Tuning an antibody Fv against a DUF6916 protein

The target is a DUF6916 domain-containing protein from Alphaproteobacteria. Its site is built mostly from strands, with a few loop residues, and mixes hydrophobic and charged side chains.

Target sequence: MMEVERPITVGDFAPRVGKTFAVPVRGHRLEMRLDAAQELPGSSRIGGGFRLEFIGPLDPVLAQGIFPFEIARDRYEIFVVPIARDQSCTRYEAVFF

Starting antibody Fv: VH: EVQLVESGPSLVKPSQTLSLTCSVTGDSSTRVIVNWIRKFPGNKLEFMGYINFNDNTYYKPSLKSRISITRDTSKNQYFLQLNSVTAEDTATYYCARENIVTADDDELSAYWGQGTSVTVSS VL: DIQMTQTTSSLSASLGDGITISCRASQDIADLLNWYQQKPDGTVKLLIYYANNLASGVPSRFSGSGSGTDYSLTISNLEQEDIATYFCQQSFNRLTTFGGGTKLEIK

Predicted structure:
């Protein structure tokens, strides 16, 4: 059975808040914990608008860009932007709007 | 070679809408971000907003109520609308295109237009 | 907003000299700092991306350094074509911001 590509929705992520995604980048596999998945009102996006927040290692930092986020057998190409750093981690946001 | 050219009126009256077009040629890339940036008298640069290849936009919060960025993918053109202009919107307006970094292509490239001067005056 | 400060607004140097231009961010921007050159004719060119990476086609006499909040652009062996205004840009977040620029003149 061939799987048909479907629009990504907040439902793909909400059950996974608190879970860790692997992000393969140039010989590294960064761990990105999904910290928030929130609906965004007022979007014309098919499947609705939403935002995600991920917590990754302090270093290396990902510049804004599109990266593969893998969990179990699922893989998502996500545009992320770093939004904050503290002494231990870097936080990223993805917005689907 | 990637080239960007801004076009539109050079003079706009207060309270009107400023409408500018950015025409892009020579760009074979589809995964790009196009920014609108303006340079005020006195040479200060201000990022206004962007649109990406998925039509997602981001606007500087102070402009969000007055700005709209759209595109026409068939013509490779990008549009800026700025509503309710005042003399403080007098600036040189630029469009700037950058690639989107990925795990496989982490080199940044960026191209700017030459800018178009806009004066807001009665 | 992340404020970017270039305290030197203009500077004058001789052909063949080296110069350093400083840029300071109001918070840690994790090396996500770019340098641009704007020539007198208005042409803007990316020189350095992510603190210390030389952009394609840029002469090796340009280099970038720094980390955290403090960054520098160094130009060695100054040439006439280097007459321009140089500005930094943080790309740590979506609300990208620019330094006030440093105008270089060759005497």
């Amino acid at each position: 059975m061939m799987e048909v590509e479907r629009p990504i929705t907040v439902g793909d992520f909400a059950p996974r808040v608190g879970k860790t995604f692997a992000v393969p980048v140039r010989g590294h596999r960064l761990e990105m914990r999904l910290d928030a998945a929130q609906e965004l009102p007022g979007s014309s996006r098919i499947g609705g608008g939403f935002r995600l927040e991920f917590i990754g290692p302090l270093d290396p930092v990902l510049a804004q860009g599109i990266f593969p986020f893998e969990i179990a057998r699922d893989r998502y190409e996500i545009f992320v932007v770093p939004i904050a750093r503290d002494q231990s981690c870097t936080r990223y946001e993805a917005v689907f709007f | 070679e990637v080239q960007l050219v801004e076009s539109g009126p050079s003079l706009v009256k207060p309270s009107q809408t400023l409408s500018l077009t950015c025409s892009v040629t020579g760009d074979s890339s589809t995964r790009v971000i196009v920014n609108w940036i303006r340079k005020f008298p006195g040479n200060k640069l201000e990022f206004m907003g962007y649109i990406n290849f998925n039509d997602n936009t981001y606007y500087k919060p102070s402009l969000k109520s007055r700005i709209s960025i759209t595109r026409d993918t068939s013509k490779n053109q990008y549009f800026l609308q700025l509503n309710s202009v005042t003399a403080e919107d007098t600036a040189t307006y630029y469009c700037a295109r950058e690639n989107i970094v990925t795990a496989d292509d982490d080199e940044l490239s960026a191209y700017w237009g030459q800018g178009t001067s806009v004066t807001v005056s009665s | 907003d992340i404020q970017m400060t270039q305290t030197t607004s203009s500077l004058s140097a001789s052909l063949g000299d080296g110069i350093t231009i400083s840029c300071r961010a109001s918070q840690d921007i994790a090396d996500l700092l770019n340098w641009y050159q704007q020539k007198p004719d208005g042409t803007v060119k990316l020189l350095i991306y992510y603190a210390n990476n030389l952009a394609s086609g840029v002469p090796s006499r340009f280099s970038g350094s720094g980390s955290g909040t403090d960054y520098s652009l160094t130009i060695s062996n100054l040439e006439q074509e280097d007459i321009a205004t140089y500005f930094c840009q943080q790309s740590f977040n979506r609300l990208t911001t620019f330094g006030g620029g440093t105008k270089l003149e060759i005497k």

Binder residues are marked HC (heavy chain) or LC (light chain), and unmarked residues belong to the target. Numbering runs sequentially along each chain. All structures and binding outcomes here come from prediction, and none from experiment.

Step 1. Problem: LC L32->F changes a residue resting on A63, and LC F92->H changes one lying across P82, I83, A84 and R85. Is predicted binding tighter, looser or the same? Solution: Far looser, with no reliable pose, so the starting design stays. Phenylalanine may crowd A63, or the more polar histidine may suit the strand poorly; the pair cannot tell us which.

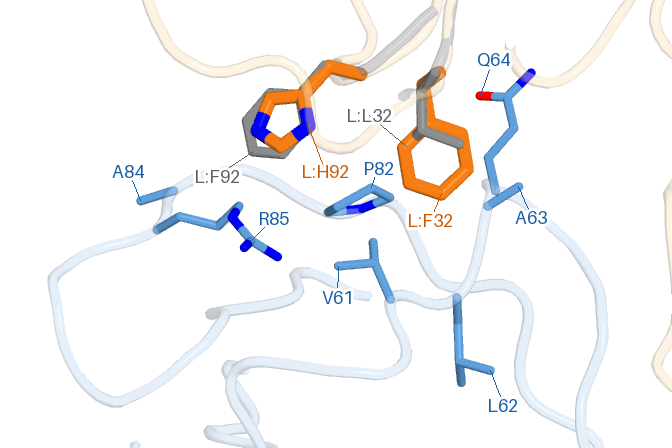
LC L32->F and LC F92->H are overlaid on the earlier pose near A63, P82 and R85, with old side chains gray, new ones orange and target residues blue. These views use one predicted model apiece and draw its polar contacts as dashes; the description keeps to bonds found in a majority of the models.

Step 2. Problem: LC N93->G removes a side chain that only grazes V81 and P82. Can this variant out-bind the starting design? Solution: Yes, it is predicted to, and the mutation is kept. Glycine grazes the same residues, while LC D28 now presses against R85. The local contacts do not explain the gain, though glycine's flexibility may help the loop settle.

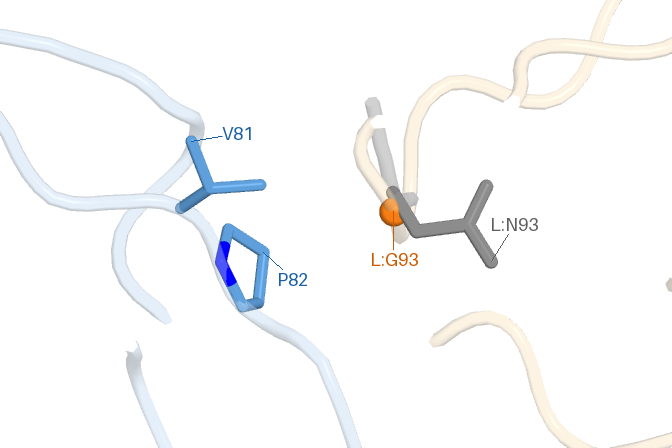
LC N93->G is shown beside V81 and P82.

Step 3. Problem: LC R94->M replaces an arginine that touches V81 and V95 and forms a salt bridge with E93. How does predicted binding shift, if at all? Solution: It shifts sharply downward, no dependable pose emerges, and arginine stays. Methionine offers a long nonpolar chain but no polar partner for E93, which may be the trouble.

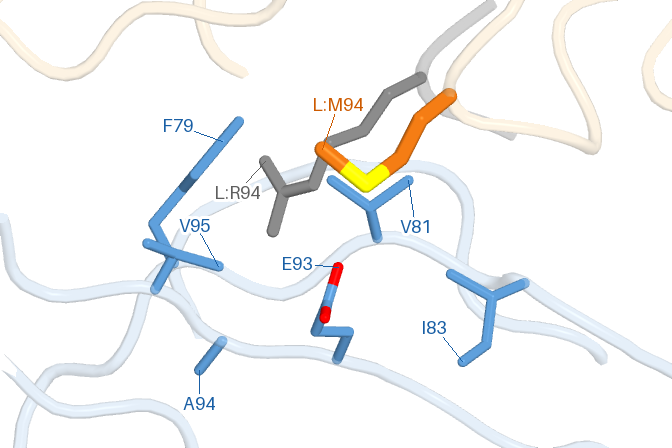
LC R94->M is shown with V81, E93 and V95.

Step 4. Problem: HC D106->P replaces the salt-bridge partner of R26, and LC R94->Y replaces the arginine contacting V81, V95 and E93. Does the pair leave binding intact? Solution: No, predicted binding is badly impaired, and the pair is dropped. There is no trustworthy pose to inspect. Proline may distort the third HC binding loop, but neither mutation can be blamed individually.

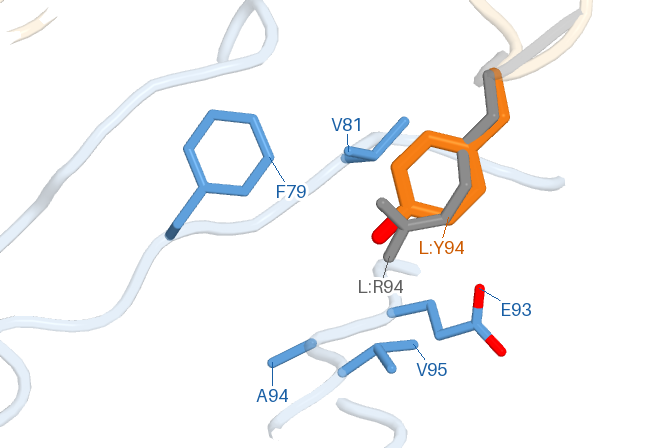
LC R94->Y is overlaid on the earlier pose near V81, E93 and V95.

Step 5. Problem: HC I100->R changes a residue nestled against G65, I66 and F79, and HC T102->I changes one skimming I66 and F67. Does the binder hold on more or less avidly? Solution: Much less avidly, by prediction, and neither is kept. No clear pose is found. A plausible cost is burying arginine's charge in a hydrophobic patch, although its effect is not isolated.

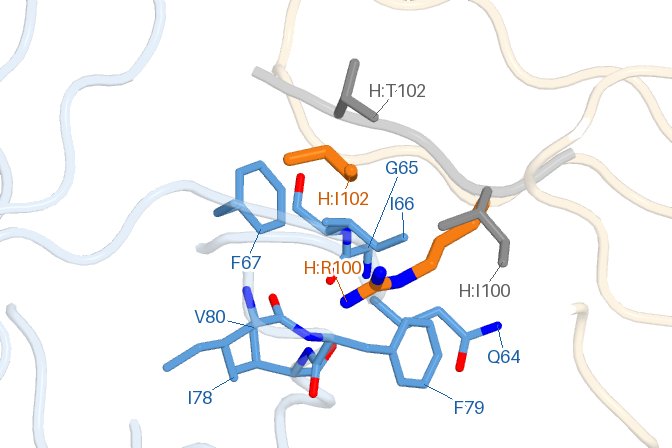
HC I100->R and HC T102->I are overlaid on the earlier pose near G65, I66, F67 and F79.

Step 6. Problem: HC N52->L replaces an asparagine that hardly reaches F79. What is the verdict: tighter, looser or the same? Solution: Tighter in the prediction, making this the best design so far. Leucine sits against F79, and nonpolar cover for that ring probably explains the gain. It comes despite losing the HC E98 hydrogen bond to Q64 and the packing of LC D28 against R85 and LC L32 against V61.

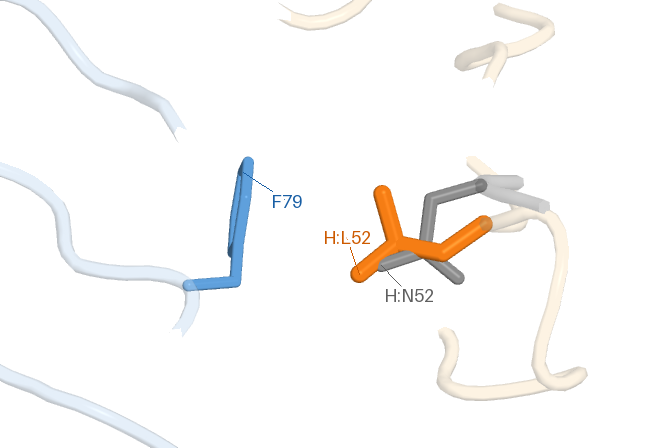
HC N52->L is shown beside F79.

Step 7. Problem: HC E98->K reverses a charge lightly touching Q64, and HC I100->Y changes the residue against G65, I66 and F79. Can the variant out-bind the best design so far? Solution: No, it is predicted to fall far short, lacks a reliable pose, and is discarded. Either the reversed charge or tyrosine's bulk could disturb the fit.

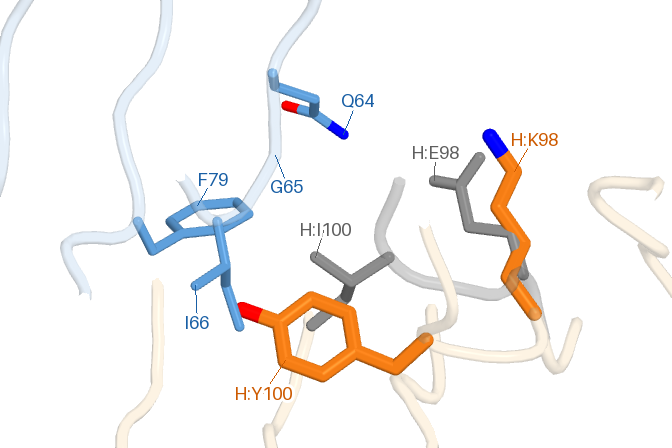
HC E98->K and HC I100->Y are overlaid on the earlier pose near Q64, G65, I66 and F79.

Step 8. Problem: HC I100->F alone replaces the isoleucine touching G65, I66 and F79. Which way, if any, does predicted binding move? Solution: Downward, so isoleucine stays. Phenylalanine keeps I66 and F79 but loses G65, while HC A103 picks up P68. Hydrophobicity alone seems insufficient: a compact, branched side chain probably fits here better than a flat ring.

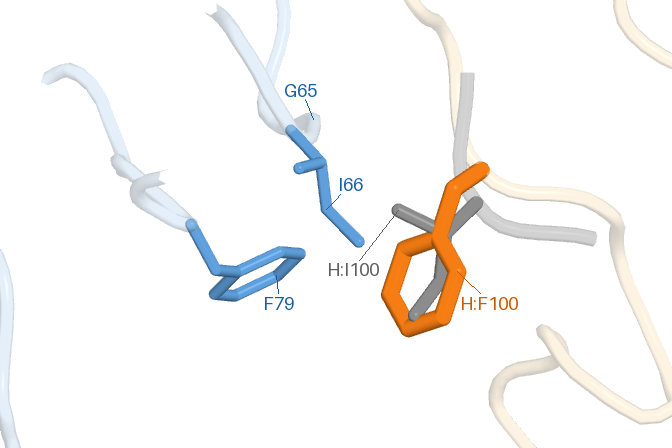
HC I100->F is shown with G65, I66 and F79.

Step 9. Problem: HC D104->F changes a residue with no consistent target contact, and LC F92->Y adds a hydroxyl to the ring spanning P82 to R85. Is binding preserved? Solution: No, it is predicted to weaken, and both are dropped. HC F104 reaches V25, H28, P60 and L62, while LC Y92 keeps the old contacts and hydrogen-bonds to the backbone of A84 and R85. HC N56 gains F96, and HC D105 takes over the R26 salt bridge from HC D106. However, HC I33 loses F79 and HC A103 loses V25, so the new contacts may come at the expense of the existing fit.

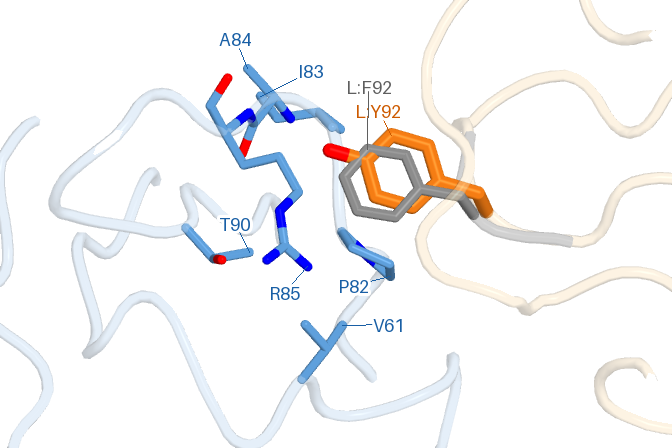
LC F92->Y is shown with P82, I83, A84 and R85.

Step 10. Problem: HC D106->L removes the aspartate that leans on R26 and pairs with its charge. Is binding more or less avid? Solution: Apparently neither; predicted binding is about the same, and aspartate stays. Leucine contacts V25, R26 and F67, HC A103 gains P68, and LC G93 forms a backbone hydrogen bond with P82. These gains may offset the lost salt bridge.

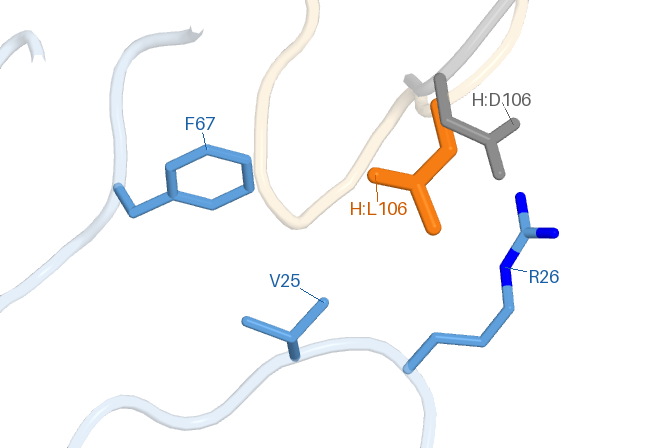
HC D106->L is shown with V25, R26 and F67.

Step 11. Problem: LC F92->K replaces the ring along P82 to R85. LC R94->K replaces an arginine that touches V81 and holds E93 by a salt bridge and a hydrogen bond to its backbone. Tighter, looser or the same? Solution: Far looser by prediction, with no credible pose, and the pair is rejected. Lysine lacks both phenylalanine's broad nonpolar face and arginine's flat hydrogen-bonding head, and either loss could matter.

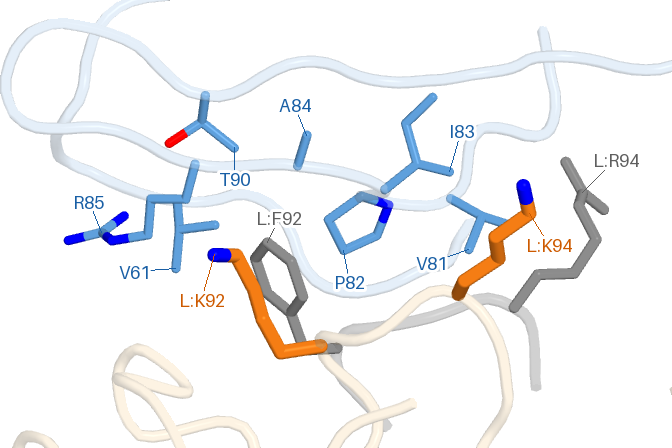
LC F92->K and LC R94->K are overlaid on the earlier pose near V81, P82, I83 and R85.

Step 12. Problem: LC F92->I and LC R94->F change the same residues, the first covering P82 to R85 and the second holding V81 and E93. Can this pair beat the best design so far? Solution: No, its predicted binding falls short, and it is set aside. LC I92 keeps P82, I83 and A84 but misses R85. LC F94 lies against V81, I83, E93 and V95 without polar bonds. P82 gains a contact from LC L32 and a backbone hydrogen bond from LC G93, but the shorter reach at LC 92 or the unpartnered E93 may cost more.

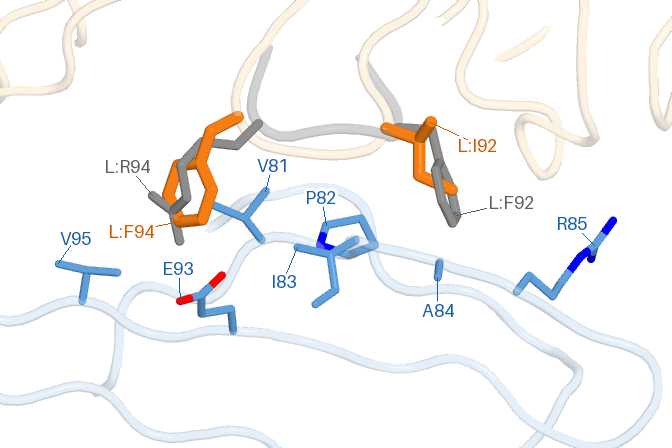
LC F92->I and LC R94->F are shown with V81, I83, R85 and E93.

Step 13. Problem: HC V101->I enlarges a residue whose backbone hydrogen-bonds to that of I66, and LC R94->Y replaces the arginine holding V81 and E93. How does predicted binding shift, if at all? Solution: Upward, and both are carried forward. HC I101 keeps the backbone bond and reaches F67. LC Y94 rests on V81, I83 and E93 and hydrogen-bonds to E93. HC N56 trades its bond to the V95 backbone for packing against F97, HC E98 regains its Q64 bond, and LC D28 again presses on R85. Adding nonpolar contact while retaining hydrogen bonds probably helps, though neither mutation earns sole credit. The result also casts suspicion on the proline in step 4.

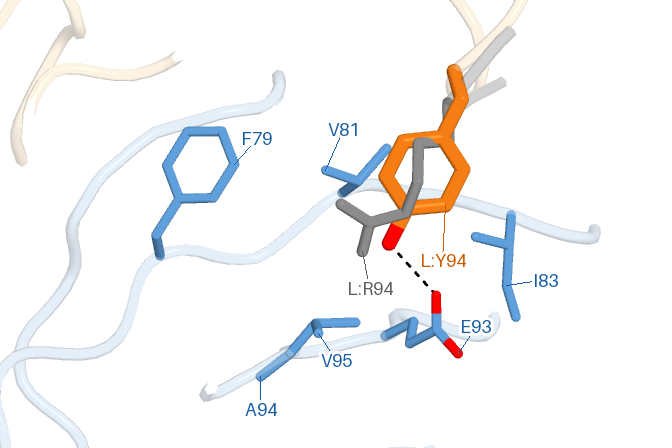
LC R94->Y is shown with V81, I83 and E93.

Step 14. Problem: HC N56->L replaces an asparagine that touches F97 and hydrogen-bonds to its backbone. Does binding remain intact? Solution: Yes, it is essentially untouched in the prediction, and asparagine stays. Leucine contacts V95 instead, and HC I101 loses F67. This position seems able to trade one contact for another.

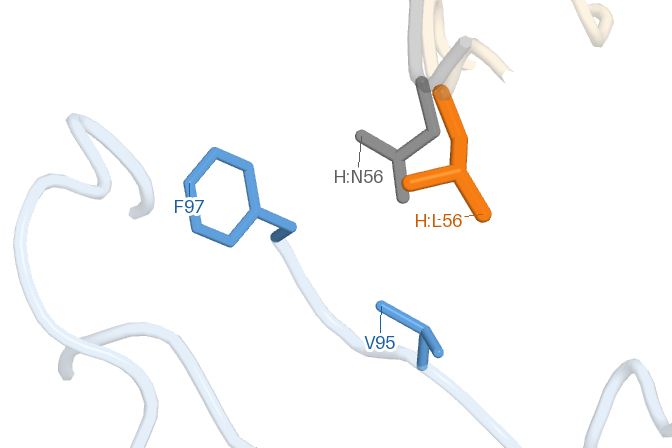
HC N56->L is shown with V95 and F97.

Step 15. Problem: HC I33->T changes a residue resting on F79, and HC T102->I changes one brushing I66 and F67. Does the variant bind more or less avidly? Solution: Far less avidly, by prediction, so neither is kept. HC T33 merely grazes Q64, and HC I102 grazes I66. HC Y50 replaces HC E98 as the hydrogen-bond partner of Q64, while HC I101 loses F67 and HC A103 loses V25. Uncovering F79 is a likely cost, but HC T102->I also appears in step 5 and may contribute.

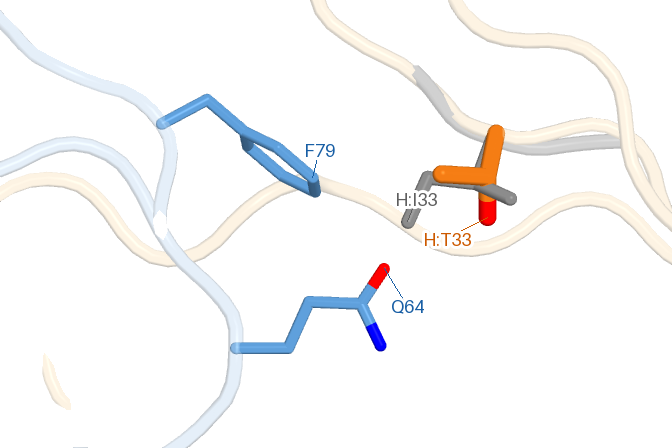
HC I33->T is shown with Q64 and F79.

Step 16. Problem: LC A30->Q lengthens a small side chain touching V61 and R85. Is the verdict tighter, looser or the same? Solution: Predicted binding is looser, and alanine stays. Glutamine touches the same residues, but LC D28 loses its packing against R85, and HC N56 leaves F97 for the V95 backbone. The larger side chain may nudge the binder out of position.

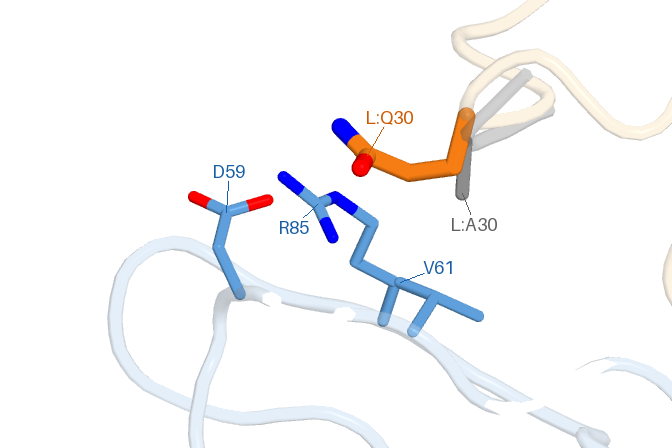
LC A30->Q is shown with D59, V61 and R85.

Step 17. Problem: HC D106->E lengthens the acid that rests against R26 and forms a salt bridge with it. Can it out-bind the best design so far? Solution: No, the prediction is a tie, and aspartate stays. Glutamate keeps both interactions, and HC A103 gains F67. The flexible R26 side chain probably accommodates either length.

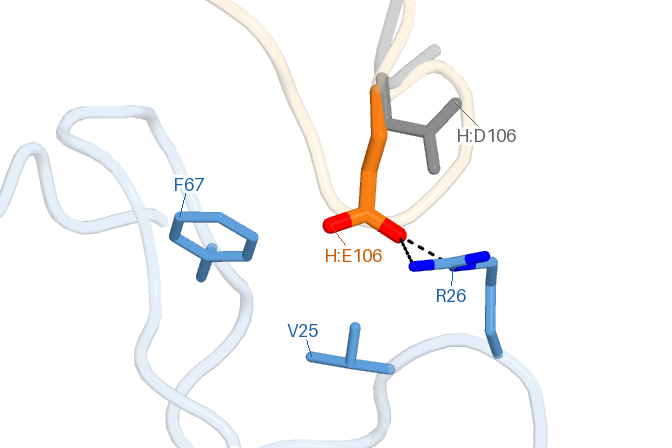
HC D106->E is shown with V25, R26 and F67.

The best design overall is the one from step 13, carrying HC N52->L, HC V101->I, LC N93->G and LC R94->Y. It is predicted to bind far better than the start, with a confidently modelled interface.

Final sequence: VH: EVQLVESGPSLVKPSQTLSLTCSVTGDSSTRVIVNWIRKFPGNKLEFMGYILFNDNTYYKPSLKSRISITRDTSKNQYFLQLNSVTAEDTATYYCARENIITADDDELSAYWGQGTSVTVSS VL: DIQMTQTTSSLSASLGDGITISCRASQDIADLLNWYQQKPDGTVKLLIYYANNLASGVPSRFSGSGSGTDYSLTISNLEQEDIATYFCQQSFGYLTTFGGGTKLEIK

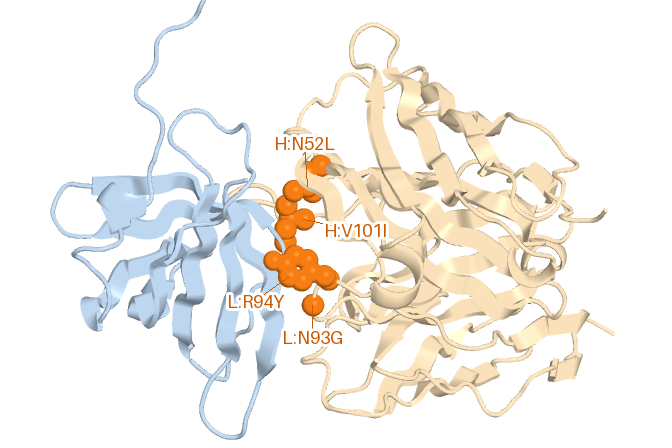
The whole final complex shows the target in pale blue, the binder in pale orange, and side chains that differ from the start as orange spheres.

For this target, the predictions favor close-fitting hydrophobic cover over G65, I66 and F79. Isoleucines at HC 33 and HC 100 and leucine at HC 52 supply it, while HC I101 pairs with the backbone of I66 and reaches F67. Along the strand from V81 to R85, they favor phenylalanine at LC 92 and glycine at LC 93. LC 94 appears to need a side chain that both covers V81 and offers E93 a polar partner, as arginine and tyrosine do. LC 30 does better small.

HC 56 and HC 106 are more forgiving: the first accepts asparagine or leucine, and the second either acid or leucine. The predictions argue against phenylalanine at HC 100, methionine at LC 94 and glutamine at LC 30. Paired mutations also suggest, less certainly, avoiding charge at HC 100 or LC 92, a polar residue at HC 33, isoleucine at HC 102 and proline at HC 106. Extra contacts alone do not ensure better predicted binding, especially when they displace existing hydrophobic packing.